# Comparing minibinder variants against a bacterial PIN domain-containing protein

The target is a bacterial PIN domain-containing protein.

Target sequence: MFNTVVVDTSVLISSLLGRQGASREILRRCLQGEYNPLISNTLFLEYEDVSKRKRIVDRCSLTSEEIRELLNAFYNVCRWVNIYYLWRPNLVDEGDNFLIELAFAGNANYIITHNIRDFQNAELKFPDLTIIIPEKLLNMR

Starting binder sequence: SLFSSPYAIARILVFLGFTEEQIRQIIREFREAGDDENAEVFEQVLELYLTGELHQEIQELLEENEEFNQ

Predicted starting complex, target first:
């Protein structure tokens, strides 16, 4: 129950290109069911855009076909959350970060990201939500 | 074909840091579910994994990407 997560695109990028394996370990644990990742159409489209960029594909140890297989496996373990932005009021006080909206709608415990500053005050507004980098999450008991 | 799929799967699992025991558990789960076709695919994945060649290849590529991405 305490392992529902939103995986920021920054973590996907670092898993594909990074020196350190913490982001890749996050993906592995999602595929194994230790983490239950959420996805929305917006996040899905970001993943698709990033994974097809020439600078990403050319720098990754996996081939473009293997990146596709990895992503499809990840999507298969995700829980898909529908977010109907057209029916939501303008929520200036809750911020405009679509990852926070996904985390709230799907009852996530964590947003896993390298960009902690993008989520300032999210933990104050959503006390059951923790914003965390991959290395810190993996080191929790 | 089926043979290229086990190679790609093995490369992905090495890239993600799966252990031998984790791959063996995947095989057992397919066998217990009666999915012998996928169990056999992952037995081929395990054979490729155990040679160690993919571990060296992936590690070299990650080191090359580290230098490039700095």
């Amino acid at each position: 129950m305490f392992n529902t997560v939103v995986v920021d695109t920054s973590v996907l990028i670092s898993s594909l290109l990074g020196r350190q394996g913490a982001s890749r370990e996050i993906l592995r644990r999602c595929l194994q069911g230790e983490y239950n990742p959420l996805i929305s159409n917006t996040l899905f489209l970001e993943y698709e855009d990033v994974s097809k960029r020439k600078r990403i594909v050319d720098r990754c140890s996996l081939t473009s076909e293997e990146i596709r297989e990895l992503l499809n496996a990840f999507y298969n373990v995700c829980r898909w959350v529908n977010i109907y932005y057209l029916w939501r009021p303008n929520l200036v006080d809750e911020g405009d970060n679509f990852l926070i909206e996904l985390a709230f709608a799907g009852n996530a415990n964590y947003i896993i990201t390298h960009n902690i500053r993008d989520f300032q005050n999210a933990e104050l507004k959503f006390p059951d939500l923790t914003i965390i980098i991959p290395e810190k999450l993996l080191n929790m008991r | 074909s089926l043979f290229s799929s086990p190679y790609a799967i093995a490369r992905i699992l090495v890239f993600l840091g799966f252990t031998e025991e984790q791959i063996r558990q995947i095989i057992r789960e397919f066998r217990e579910a009666g999915d012998d076709e996928n169990a056999e695919v992952f037995e081929q994945v395990l054979e490729l994994y155990l040679t160690g060649e993919l571990h060296q290849e992936i590690q070299e590529l990650l080191e090359e990407n580290e230098e490039f991405n700095q």

All structures and binding effects here are computed predictions, not measurements.

## F15L+E66G

Summary for F15L+E66G: a large predicted setback. In the starting binder, F15 in helix 1 rests against target L16, R24, S61, L62 and L70, while binder E66 in helix 4 forms a salt bridge with target R19. The variant cannot be placed reliably on the target. Leucine offers less surface than phenylalanine and glycine has no charge, so either change could contribute.

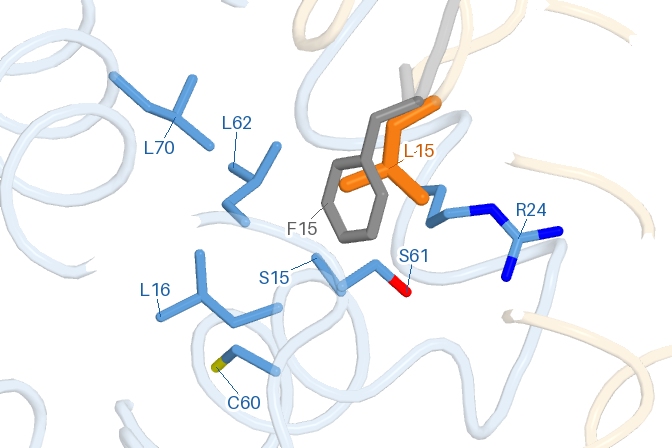
F15L, with the old side chain in gray, the new one in orange and target residues including L16, R24, L62 and L70 in blue. Each close-up shows one of several predicted models, with close polar atoms joined by dashes; the discussion ignores those that don't recur across predictions.

## F15L+L16N+I58R

Binding is modelled for F15L+L16N+I58R, and it suffers badly. Besides shrinking binder F15, this puts a polar amide where binder L16 meets target L27 and L70, and adds charge at binder I58, which only grazes target S61. No dependable pose emerges, though lost hydrophobic packing is a plausible cause.

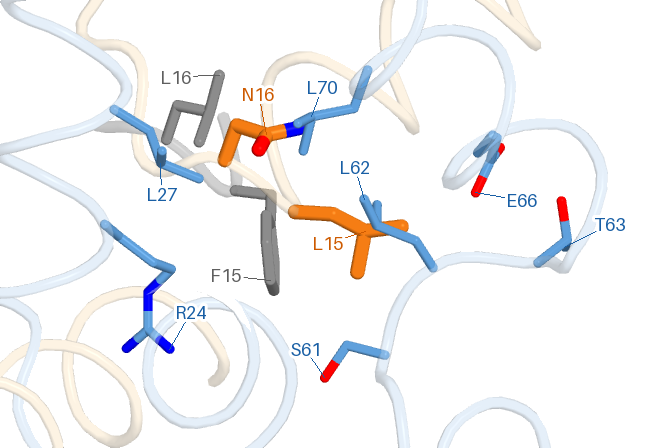
F15L+L16N, overlaid on the earlier design's pose, near target R24, L27, L62 and L70.

## A8I+L16A+N65L

Here's my read on A8I+L16A+N65L: probably a large loss in predicted affinity. Binder A8, beside target E66, grows, while binder L16 loses most of the side chain that reaches target L27 and L70. Leucine also cannot reproduce the hydrogen bonds from binder N65 to target S61 and the R59 backbone. The new pose is uncertain, and the effects cannot be separated.

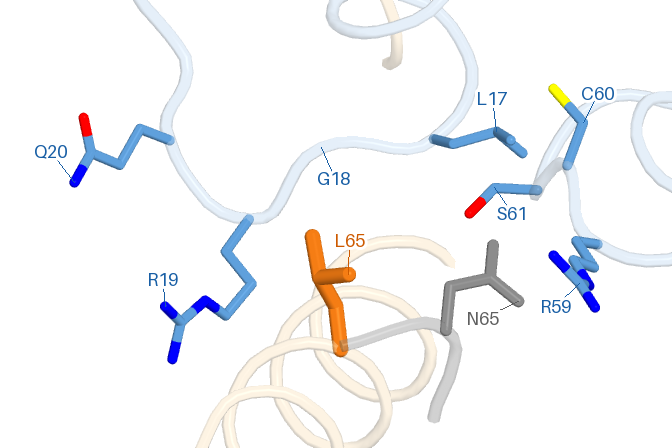
N65L, overlaid on the earlier design's pose, near target R59, C60 and S61.

## F68D

Binding to the target under F68D is predicted to be preserved. Binder F68 in helix 4 leans on target R59, whereas aspartate finds no lasting partner despite its complementary charge. The ring's contact therefore seems dispensable. With nothing gained, the starting binder remains the best design so far.

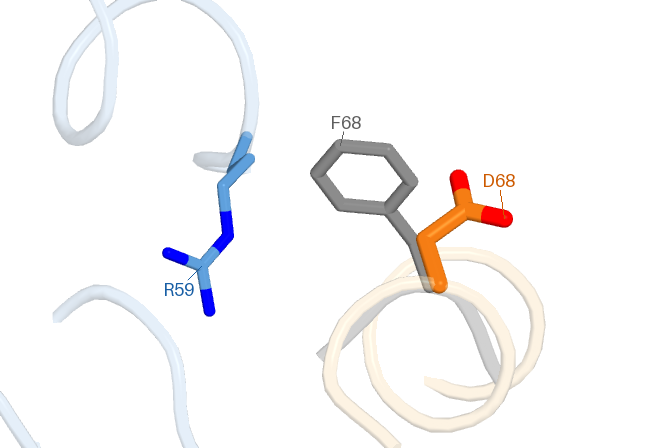
F68D beside target R59.

## A8H+G17W+E66V

Summary for A8H+G17W+E66V: a major setback in predicted binding. Bulky rings replace binder A8, against target E66, and binder G17, a loop residue that skims target R28. Valine removes the binder charge that pairs with target R19. Crowding, loop strain or the missing salt bridge might be responsible, but there is no trustworthy pose to tell them apart.

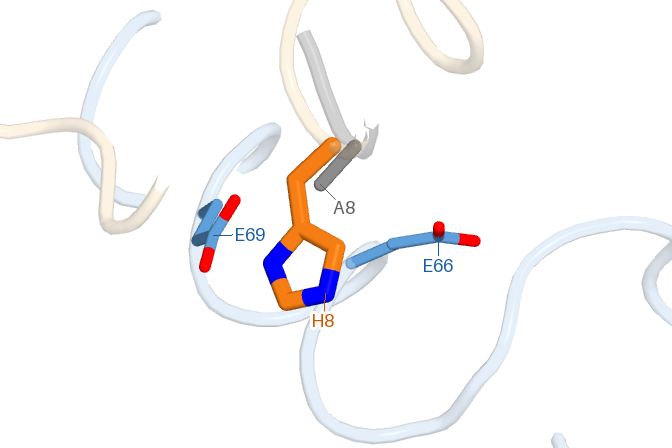
A8H near target E66 and E69.

## F18L+E66G

When evaluated, F18L+E66G sharply hurts computed binding. The binder's loop residue F18 lies against target R28, L31 and Q32, and leucine may cover them less well. Glycine gives up the salt bridge to target R19 and may loosen helix 4. Without a reliable placement, neither change can be singled out.

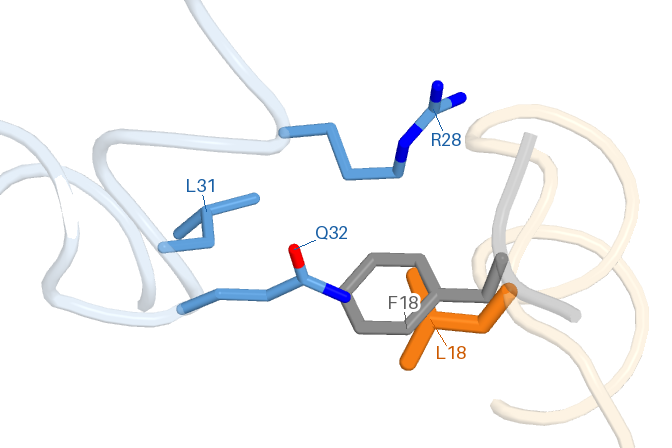
F18L near target R28, L31 and Q32.

## F15I+F18Y

My read on F15I+F18Y: probably a steep drop in modelled affinity. Isoleucine branches near the backbone and may fit poorly where binder F15 meets the target leucines. Tyrosine keeps the ring of binder F18 but adds a hydroxyl to accommodate near target R28, L31 and Q32. The pose is too uncertain to confirm either explanation.

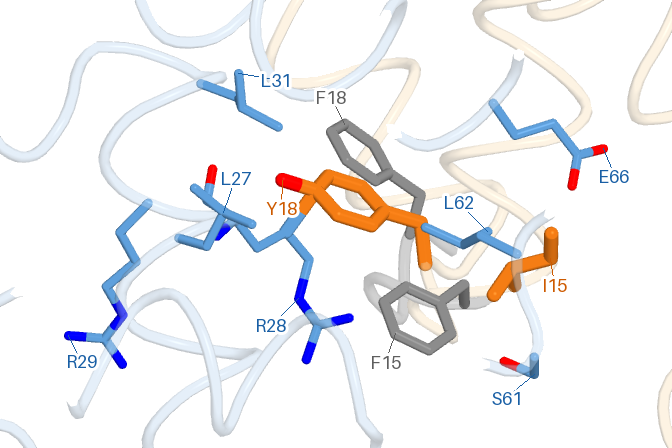
F15I+F18Y near target L27, R28, L31, S61 and L62.

## Q22H+I26K

Binding to the target under Q22H+I26K is predicted to improve. In helix 2, binder Q22 hydrogen bonds to target R28 and Q32; histidine keeps only the bond and packing with Q32. Binder position 26 makes no steady contact before or after, and binder N65 stops packing against target R59. These contacts do not explain the gain. Both changes are carried forward.

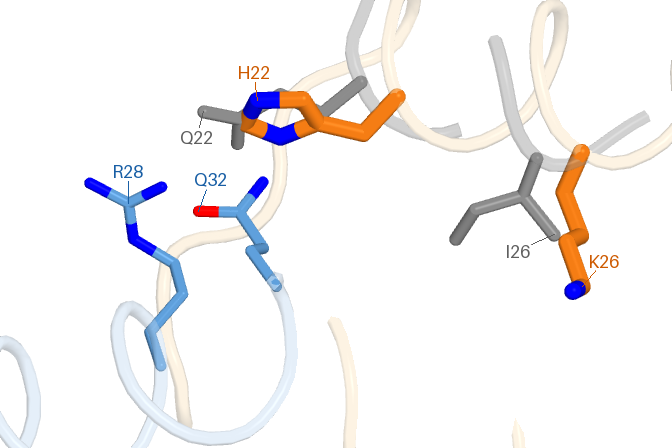
Q22H+I26K with target R28 and Q32.

## L62E

Summary for L62E: a predicted improvement. Binder L62 in helix 4 rests against target R24. Glutamate turns this into a salt bridge, and also hydrogen bonds to and packs against target S61. Elsewhere, binder F15 trades target S15 for C60, and binder N65 regains its packing with target R59. An acid likely suits this charged, polar spot better than a hydrocarbon does. L62E joins the best design so far.

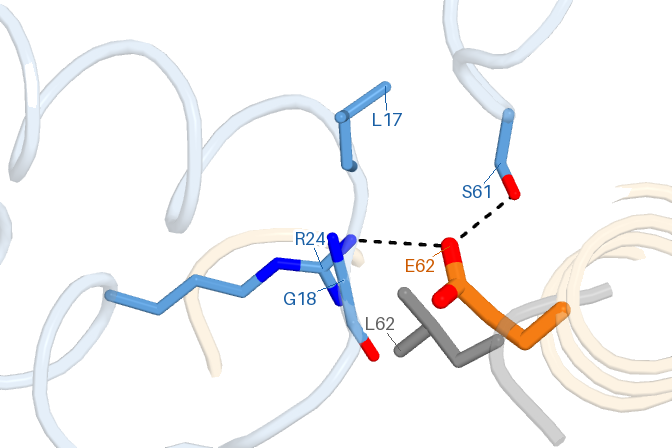
L62E near target R24 and S61.

## L16D+F18M

Binding is evaluated for L16D+F18M, which greatly weakens it in the model. Binder L16 touches target L70, so aspartate would bring a charge against a nonpolar surface, usually a costly arrangement. Methionine replaces the binder ring beside target R28, L31 and Q32 with a flexible chain. No convincing pose results, and both changes are dropped.

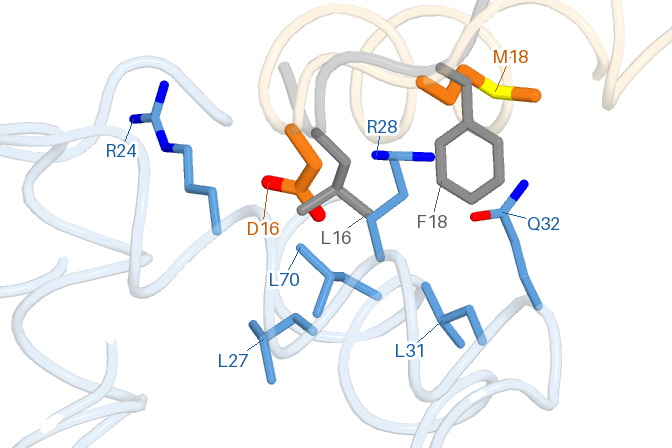
L16D+F18M, overlaid on the earlier design's pose, near target L27, R28, L31, Q32 and L70.

## F15N

Here's my read on F15N: probably a large loss in computed affinity. Binder F15 spans target L16, R24, C60, S61, L62 and L70. Asparagine keeps the backbone hydrogen bond to target R24 and adds a bond to S61, but packs only against L62. Binder E62 and N65 lose their hydrogen bonds to target S61, although binder L16 gains a backbone bond to target R28. This lone change suggests that new polar contacts cannot repay the loss of the ring's broad packing.

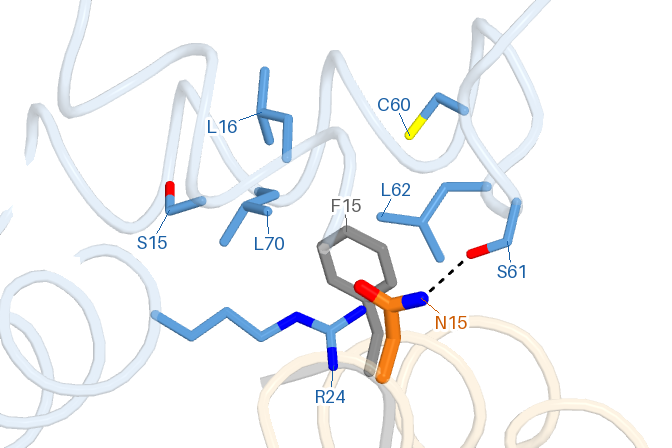
F15N among target L16, R24, C60, S61, L62 and L70.

## A8I+I9L+H22G

Under A8I+I9L+H22G, predicted binding is improved. Binder A8 hardly reaches target E66 and E69, whereas isoleucine packs against both and E65, presumably along their carbon stems. Binder position 9 stays out of steady contact. Binder G22 hydrogen bonds to target Q32 through its backbone, and binder K26 now bonds to the backbone of target L31.

Some packing is lost: binder I12, L61 and N65 release target L62, S61 and R59, respectively. The larger side chain at position 8 may help, but its share is not isolated. All three changes are kept.

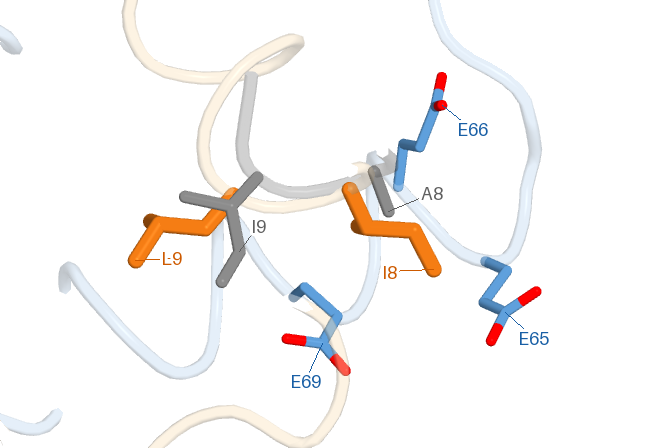
A8I+I9L with target E65, E66 and E69.

## F15D+F18R+Q59H

Summary for F15D+F18R+Q59H: a severe predicted setback. Aspartate puts a charge where binder F15 sits among target leucines, and arginine in place of binder F18 could repel target R28. Binder Q59 has no stable target contact to lose. The variant has no reliable pose, so these explanations remain inferences.

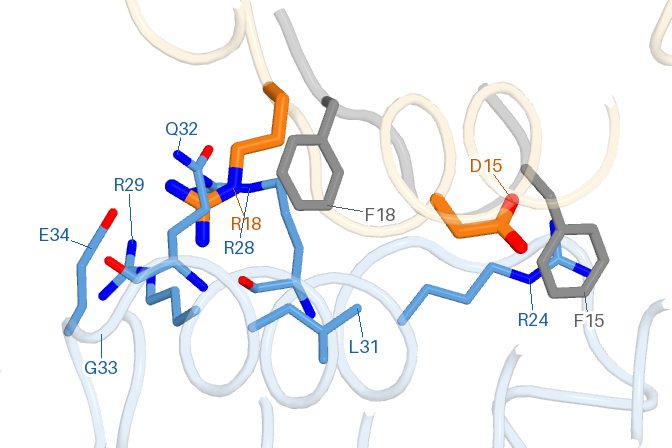
F15D+F18R, overlaid on the earlier design's pose, near target R24, R28, L31 and Q32.

## F18S+G22W+N69D

On evaluation, F18S+G22W+N69D neither helps nor hurts predicted binding. Binder S18 gives up packing against target R28, L31 and Q32 for a hydrogen bond to Q32. Binder W22 lies against that glutamine instead of bonding to it, and binder D69 converts a hydrogen bond with target R59 into a salt bridge.

Binder F3 and S4 also pick up target E69, while binder K26 and N65 lose hydrogen bonds to target L31 and S61. Gains and losses may roughly cancel, and the changes are not kept.

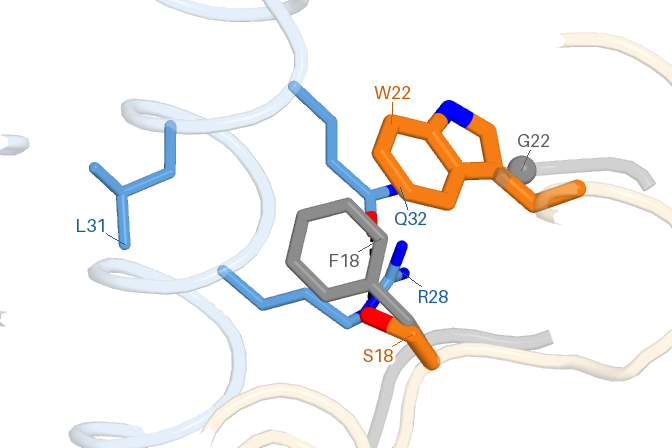
F18S+G22W near target R28, L31 and Q32.

## I12R+F15Q

My read on I12R+F15Q: predicted affinity probably falls a long way. Binder I12 sits against target E66, E69 and L70, one helical turn from binder F15. Arginine might seem suited to those glutamates, but together the changes make a hydrophobic face of helix 1 polar. That may be why the model finds no settled placement.

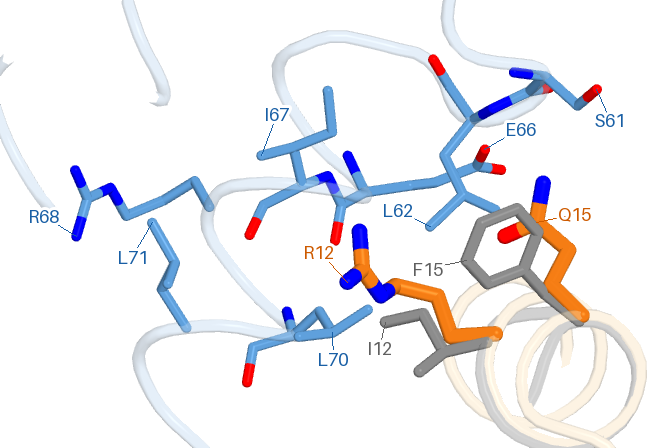
I12R+F15Q, overlaid on the earlier design's pose, near target S61, L62, E66 and L70.

## I12H+G22T

Binding under I12H+G22T is predicted to be heavily impaired. Binder H12 still touches target E66 and L70 and bonds to the E66 backbone, but no longer packs against E69. Binder T22 merely brushes target Q32, without glycine's hydrogen bond. Binder I8 also loses target E65 and E69, and binder F18 loses target L31, suggesting that the changes disturb the surrounding fit.

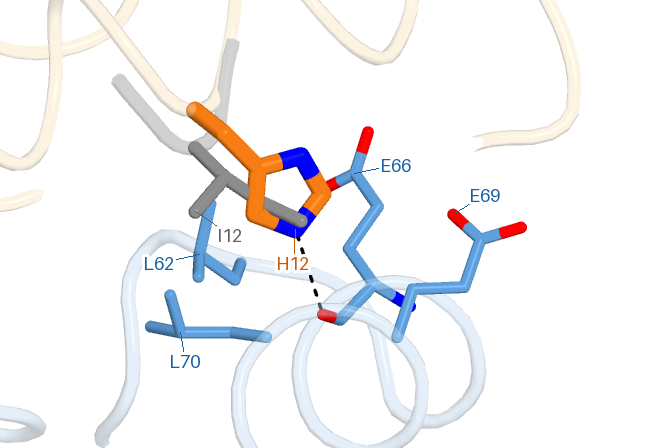
I12H near target L62, E66, E69 and L70.

## I12L+E66M

Summary for I12L+E66M: a predicted setback. Binder L12 retains isoleucine's partners and adds target L62. Binder E66 has no steady contact at this stage, and methionine only grazes target G18. However, binder F15, L16 and F18 lose packing with target L70, L27 and L31, respectively. Leucine's different shape may unsettle its neighbours, though the methionine cannot be excluded as a cause.

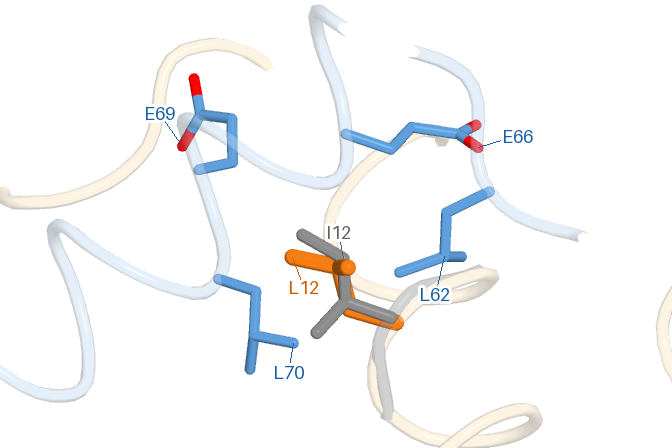
I12L near target L62, E66, E69 and L70.

## V45A+E62D

Binding is evaluated for V45A+E62D, which is predicted to help. Binder position 45 in helix 3 has no steady target contact either way. Binder D62 keeps glutamate's salt bridge with target R24 and hydrogen bond to S61, and adds a backbone bond to S61. Binder L61 returns to that serine, and binder F3 and S4 engage target E69, while binder F15 loses target L70. The shorter acid may seat helix 4 more snugly, but V45A could contribute indirectly. Both changes are kept.

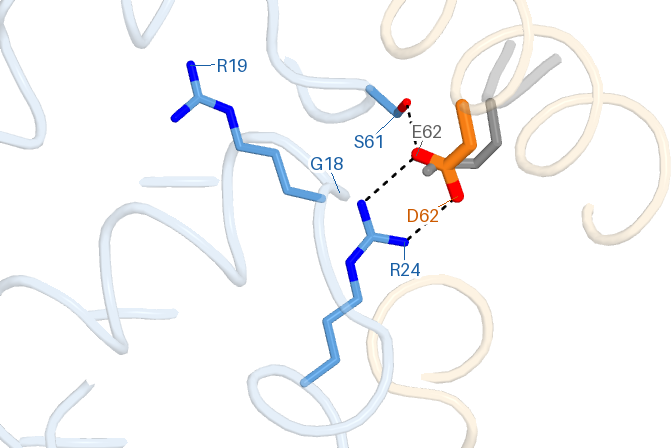
E62D near target R24 and S61.

## A8I+I9L+Q22G+I26K+V45A+L62D

This combination is the best design overall. Its predicted binding is far better than the starting binder's, and its interface is modelled with confidence.

Final binder sequence: SLFSSPYILARILVFLGFTEEGIRQKIREFREAGDDENAEVFEQALELYLTGELHQEIQELDEENEEFNQ

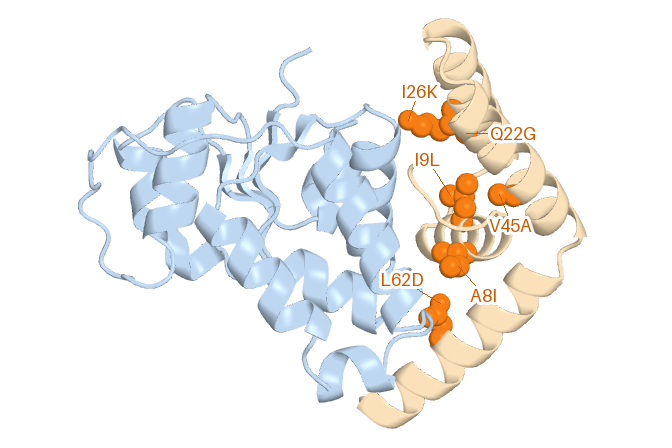
The whole final complex, with the target in pale blue, the binder in pale orange and side chains that differ from the start as orange spheres.

## What this target wants from a binder

The predictions favor a hydrophobic face on binder helix 1. Binder F15 lies against target L16, R24 and C60 to L62, binder L16 covers target L27 and L70, and binder I8 and I12 pack along the target helix bearing E66 and E69. Binder R11 adds a salt bridge to target E66. The case for an aromatic ring at position 15 is strongest, since every variant replacing it fares far worse, including F15N alone. Variants replacing binder I12 or L16 also lose, though always alongside other changes.

Around that face, the models favor an acid at binder position 62 for target R24 and S61, and retain binder N65 for hydrogen bonds to target R59 and S61. Binder G22 and K26 supply hydrogen bonds to target Q32 and L31, though neither is tested alone. Binder F68 appears replaceable, and the ring of binder F18 can be given up in at least one combination.

The predictions argue most against small, polar or charged replacements at binder positions 12, 15 and 16, even where they offer a new hydrogen bond.